Engineer: The target is dolichyl-phosphate beta-glucosyltransferase from Acidobacteriota: MHSPRLSVVIPAFNEAGRLPQTLERIAAYLTAKAELLPAEVVVVNDGSTDATAAVASAWQPPPGLSLVLHSLPQNRGKGAAVRAGLALASGELVLITDADLATPIEELEKLLPYANAVACGSRAVDRRLIFKKQPFLRDRLGRAFNVALRLLGLTQLRDTQCGFKLLPGALARELSAELTFDGFIYDVELLTRAQRRGFAVVEVPVRWAHVEASRVKPLRDGLAMLADALRLRLKLWREGPKACRKGEKRG

The starting nanobody, numbered sequentially, is: QVQLVESGGGLAKPGGSLRLSCVATGTISSIHSMGWYRQAPGKDRELVAEILSSGRAMYADSVKGRFTISRDDAKNAVYLQMSDLKSEDTAVYYCNIWLVRRRGLTILFDEYWGQGTRVTVSS

A model of the two together, with the target as the first chain:
């Protein structure tokens, strides 16, 4: 069984209108990067109600790239789609990225020096990328949530929720068996479990090329995320300090 | 601590060239990236070019093919060779550096800025 150099995992829910352009941009970038080939694009259709699966299956990857398309029977959330994608990804490296490429694929260049760690794109480190985005209230709630995560001992990062993350393939596959949250807290669970395995987490400032309205309802979703953060903290506490294998990290 | 000193700005004619230099001094940890931004009057500061520790360069669309970024790691310096200058390139140009800071299993970056050097392109 061959191993790609890179797997690009794309969770998708009702992205039929954007996915074809996203796949072409990823293909254009990767075919110019021989060191990342062969690569696979793993599209996880999270139970879409539009033509997302059809447009994905119609894509003809150029030489050096392959497509893995997996459909969940119903919408279960971004965390569920990512978990499924990590399980299917066979690459030596795995990149998680959003179907809208709000972070341009070219930003992968900034993460590659940290490929032995979990490298997370971050919008919060260079906020100049968010030029005319969220209202004052949403920004404040996001900061308050990050403080809550820090108080719970779940992160030291400023932005845990950017959908652009690069990690070792072996780690990605192990995490796919451990991740339990389907909703927006999945990012925090992924990073926390990676660190418990001894992997470093790197917060890398990235440019955000698209400014799109969030589908998140600030107050309601914020409370749900806080509840999930508490559940995650308790889950990790019940599992004990070393529930996972010792990390394979060499430093 | 860390200081960035920019030089090389000034007046140029359309079609002309300038070379900007920026040298980082002080206690310099590992460098994640170095770059150049610009701010025209009445506009927001925008990325012009960025170069990673790997040597990989990234450019704004408006300057691709005309500007070249390079770095000299021995001097902790970054350069911007600007060619085929246009009036819309008139701006204050700022040097930027991101340094690595390690805290256990968390790796963060600190951003530093220069004071800016003015570039004016006019007949």

Analyst: All structures and binding changes here are computed predictions, not measurements.

Engineer: Take L105→M with T106→A in CDR3. L105 rests against target Q195, G198 and A200, its backbone hydrogen-bonding to Q195 and V201. T106 hydrogen-bonds to target Q156 and Q195. Is this variant going to bind worse?

Analyst: Yes, far worse in the prediction, so the starting sequence remains the working design. No reliable pose emerges. Alanine lacks threonine's hydroxyl and methionine is more flexible than leucine, so either might loosen the loop.

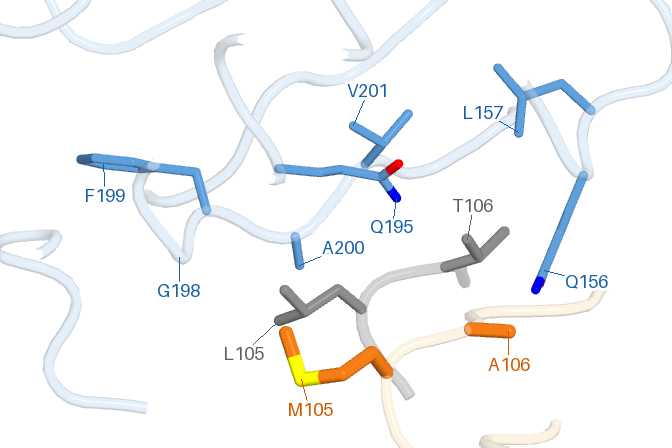
L105→M and T106→A near target Q156, Q195 and A200, with old side chains gray, new ones orange and target residues blue. These views use one predicted model apiece and draw its polar contacts as dashes; the discussion ignores those that don't recur across predictions.

Engineer: E50 in CDR2 forms a salt bridge with target K110, while R101 in CDR3 sits near the like-charged target R158. Rate E50→R with R101→Y: helps, hurts, or neutral?

Analyst: It hurts predicted binding badly and is dropped. The binder's placement becomes uncertain. Arginine facing K110 could turn attraction into repulsion, though the tyrosine may also contribute.

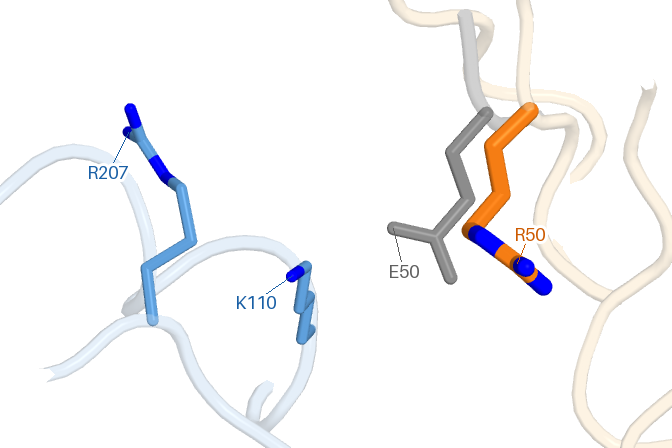
E50→R with target K110 and R207.

Engineer: H32 in CDR1 leans on target Y114 and hydrogen-bonds to it. What would you expect from H32→I?

Analyst: Expect weaker binding, so histidine stays. There is no dependable pose, but isoleucine offers neither a ring nor a side-chain hydrogen bond, which plausibly explains the loss.

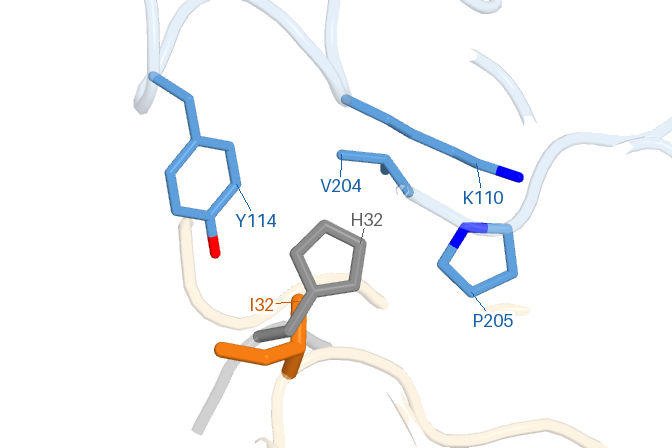
H32→I with target K110, Y114, V204 and P205.

Engineer: In CDR2, L52 touches target E109 and K110. R56 forms a salt bridge with E109 but lies near target K33, another positive charge. How would you classify L52→N with R56→K?

Analyst: Neutral for predicted affinity, and the working design stands. Neither new residue keeps a stable contact, and binder E50 and M58 let go of K110. H32 no longer rests on Y114, while L105 gains target F199. The contacts don't explain why these losses cost so little.

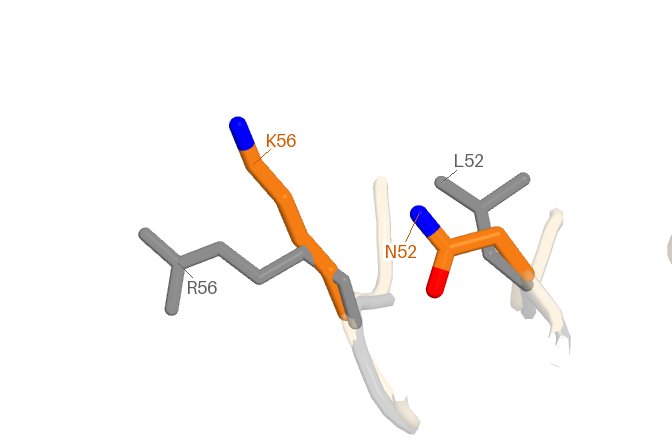
L52→N and R56→K, with no target residue close enough to be drawn.

Engineer: Binder F109 in CDR3 lies across target Y114 and the strand from V202 to P205. How does F109→V, together with R56→P at that salt bridge, affect recognition?

Analyst: Predicted recognition improves, and this becomes the working design. V109 touches only P205, P56 just grazes target E109, and the E50 salt bridge disappears. However, binder I107 gains target A200, and R101 no longer sits near R158. Less charge repulsion or a better-seated CDR3 could be responsible, but neither substitution can be credited alone.

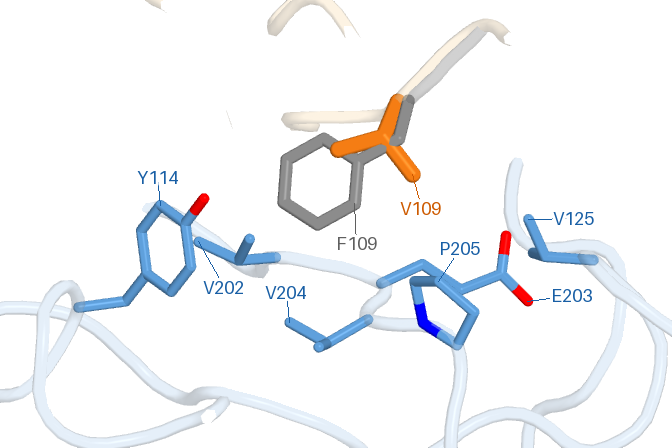
F109→V with target Y114, V125 and V202 to P205.

Engineer: Next is H32→W, at the Y114 contact, with S54→L in CDR2, where serine only brushes target E109 and P113. Is this going to bind worse?

Analyst: Yes, it is predicted to be much worse, and both are discarded. The model settles on no clear arrangement. Both side chains grow, so crowding is possible, and tryptophan may not reproduce histidine's hydrogen bond.

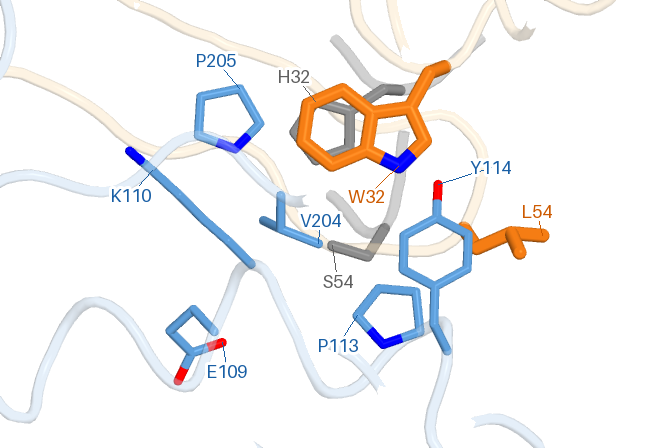
H32→W and S54→L with target E109, K110, P113 and Y114.

Engineer: M58 in CDR2 touches target K110, and R101 now has no lasting partner. Rate M58→F with R101→T.

Analyst: It helps predicted binding, and both join the working design. F58 spreads over target E106, E109 and K110, the E50 salt bridge returns, and P56 settles against E109. T101 makes no stable contact. The ring probably covers the hydrocarbon stems of these charged helix residues, although this pairing doesn't isolate its effect.

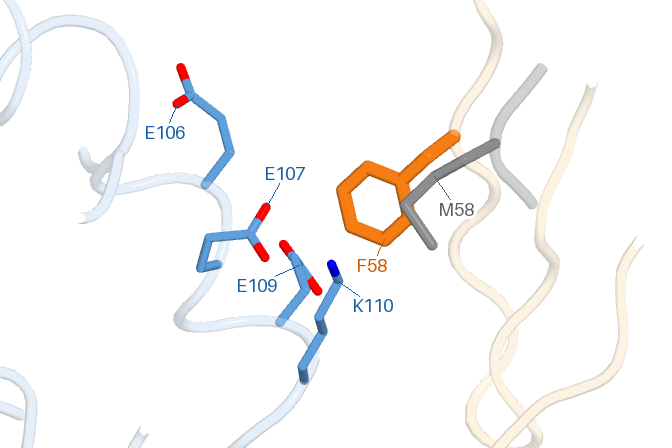
M58→F with target E106, E107, E109 and K110.

Engineer: W98 in CDR3 contacts target V125, D126 and P205, and L105 still holds its place by Q195 and V201. What would you expect from W98→Y with L105→G?

Analyst: Expect far weaker binding, so neither is kept. Y98 retains P205 and hydrogen-bonds to D126, but G105 only skims Q195, A200 and V201, and binder T106 loses Q156. Glycine removes the side chain and frees the backbone, which may unseat the loop. The smaller ring at 98 could also matter.

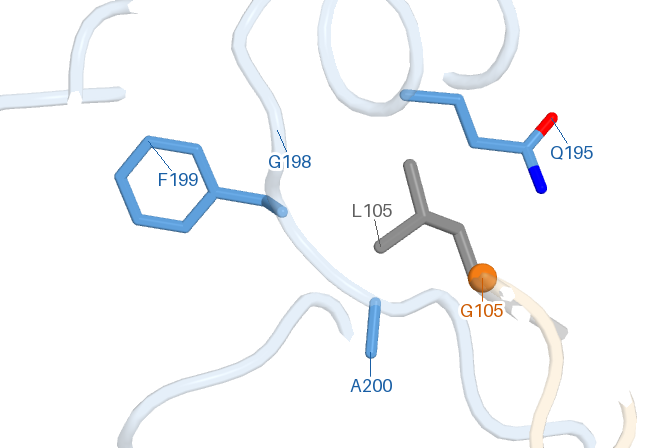
L105→G with target Q195, G198, F199 and A200.

Engineer: E111 in CDR3 forms a salt bridge with target R128, close to the like-charged D126. Classify E111→P combined with L52→T, at the leucine touching target E109 and K110.

Analyst: Strongly detrimental in the prediction, leaving the working design unchanged. P111 meets target V125 but loses the salt bridge, T52 hardly reaches K110, and H32 no longer lies against Y114. Since asparagine at 52 was tolerated in another pairing, I suspect the proline, without proof.

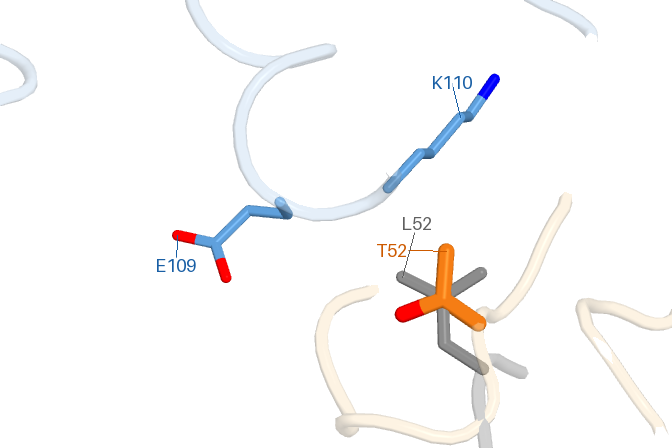
L52→T with target E109 and K110.

Engineer: F58 covers target E106, E109 and K110. How does F58→M alone affect recognition?

Analyst: Predicted recognition suffers greatly, so phenylalanine stays. The pose becomes unreliable. Methionine served in earlier designs, but with T101 in place this single reversal shows that F58 matters, probably because its broad, rigid ring fits the helix surface better.

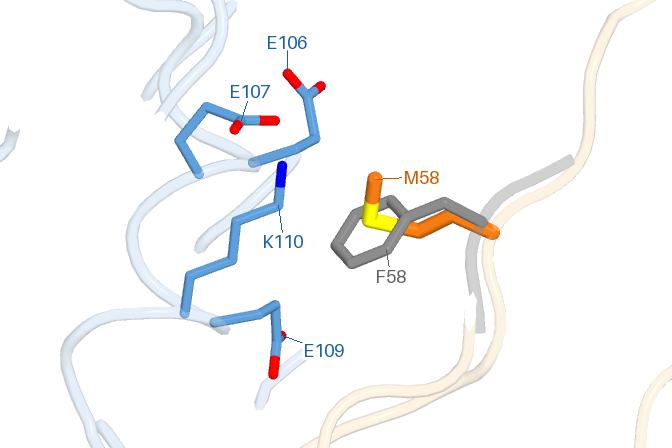
F58→M with target E106, E107, E109 and K110.

Engineer: I107 in CDR3 touches target A200 and V202, and its backbone pairs with V201 and E203. Is I107→E, with L52→Y at the helix contact, going to bind worse?

Analyst: Yes, far worse by prediction, and it is set aside. The binder adopts a different pose, with E107 pairing along target L67 to L69 and Y52 faintly touching A87, R173 and S176. A charge likely suits the hydrophobic A200 and V202 patch poorly, though the bulky tyrosine may share the blame.

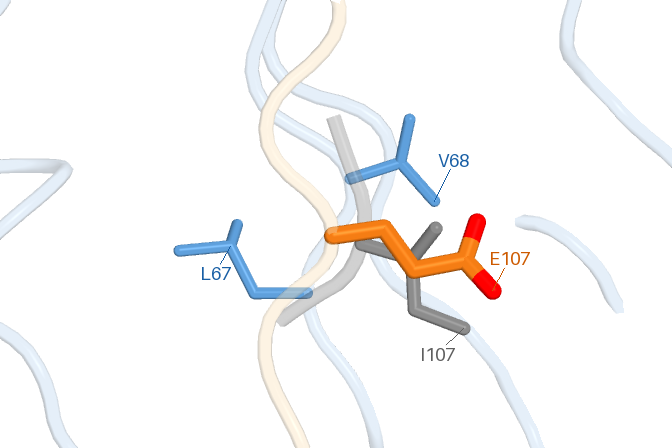
I107→E with target L67 and V68.

Engineer: Rate L105→Y with E111→Y, replacing the leucine beside target Q195 and the salt bridge to R128.

Analyst: It hurts predicted binding severely and isn't carried forward. No trustworthy pose results. Tyrosine may be too large at 105, and at 111 it cannot supply the negative charge.

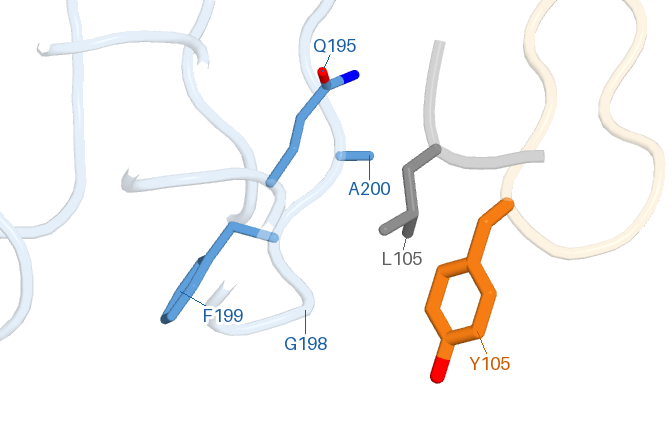
L105→Y with target Q195, G198, F199 and A200.

Engineer: Binder V109 touches just target P205. What would you expect from V109→L?

Analyst: Expect stronger binding, making this the working design. L109 rests on target V204 instead. Binder T106 loses Q156 and I107 loses its backbone bond to E203, yet the prediction improves. Leucine's longer reach may give a better hydrophobic fit against the strand.

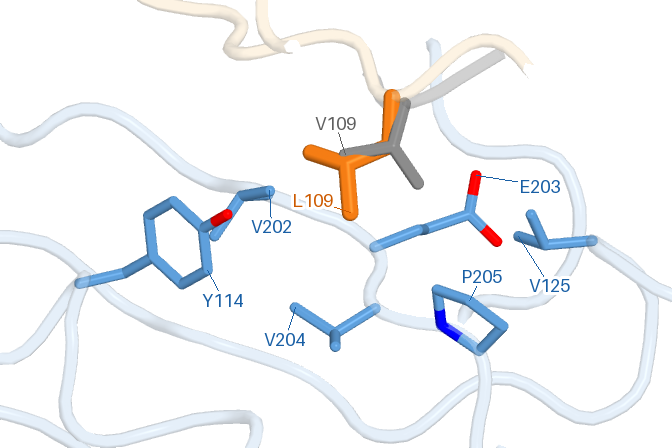
V109→L with target Y114, V125 and V202 to P205.

Engineer: Classify L105→I with L109→F, replacing the leucines that touch the target's Q195 region and V204, respectively.

Analyst: Highly detrimental to predicted affinity, so both leucines stay. F109 reaches target Y114, V202, V204 and P205, but I105 scarcely meets A200, I107 loses A200, and H32 leaves Y114. Isoleucine's branching near the backbone may disrupt the loop, or the ring may displace H32. More contact at one position doesn't ensure a better interface.

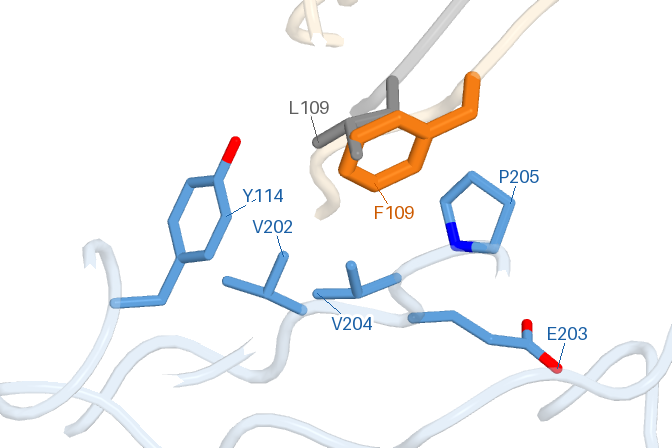
L109→F with target Y114 and V202 to P205.

Engineer: Which design is best overall, and what does this target want?

Analyst: The best carries R56→P, M58→F, R101→T and F109→L, and is predicted to bind far better than the start, with a confidently modelled interface: QVQLVESGGGLAKPGGSLRLSCVATGTISSIHSMGWYRQAPGKDRELVAEILSSGPAFYADSVKGRFTISRDDAKNAVYLQMSDLKSEDTAVYYCNIWLVTRRGLTILLDEYWGQGTRVTVSS

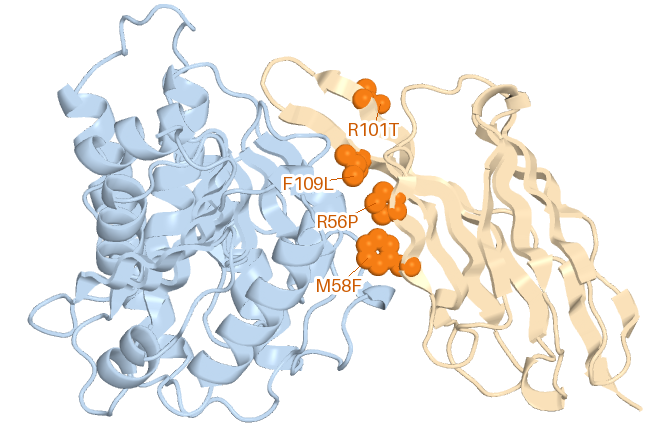
The final complex, with the target pale blue, the binder pale orange and side chains that differ from the start as orange spheres.

Analyst: The predictions favor a CDR3 that pairs its backbone with target V201 and lays medium-sized hydrophobic side chains alongside: L105 by Q195 and A200, I107 on A200 and V202, and L109 on V204. Binder W98 covers P205.

On the target helix bearing E106, E109 and K110, they favor aromatic F58, flanked by L52 and P56. Binder H32 supplies a ring and a hydrogen bond to Y114, while acidic E50 and E111 meet target K110 and R128.

The clearest support, from single substitutions, is for histidine over isoleucine at 32, phenylalanine over methionine at 58, and leucine over valine at 109. The predictions also discourage replacing L105, putting a charge at 107, and giving up either acidic residue, although those warnings all come from paired substitutions.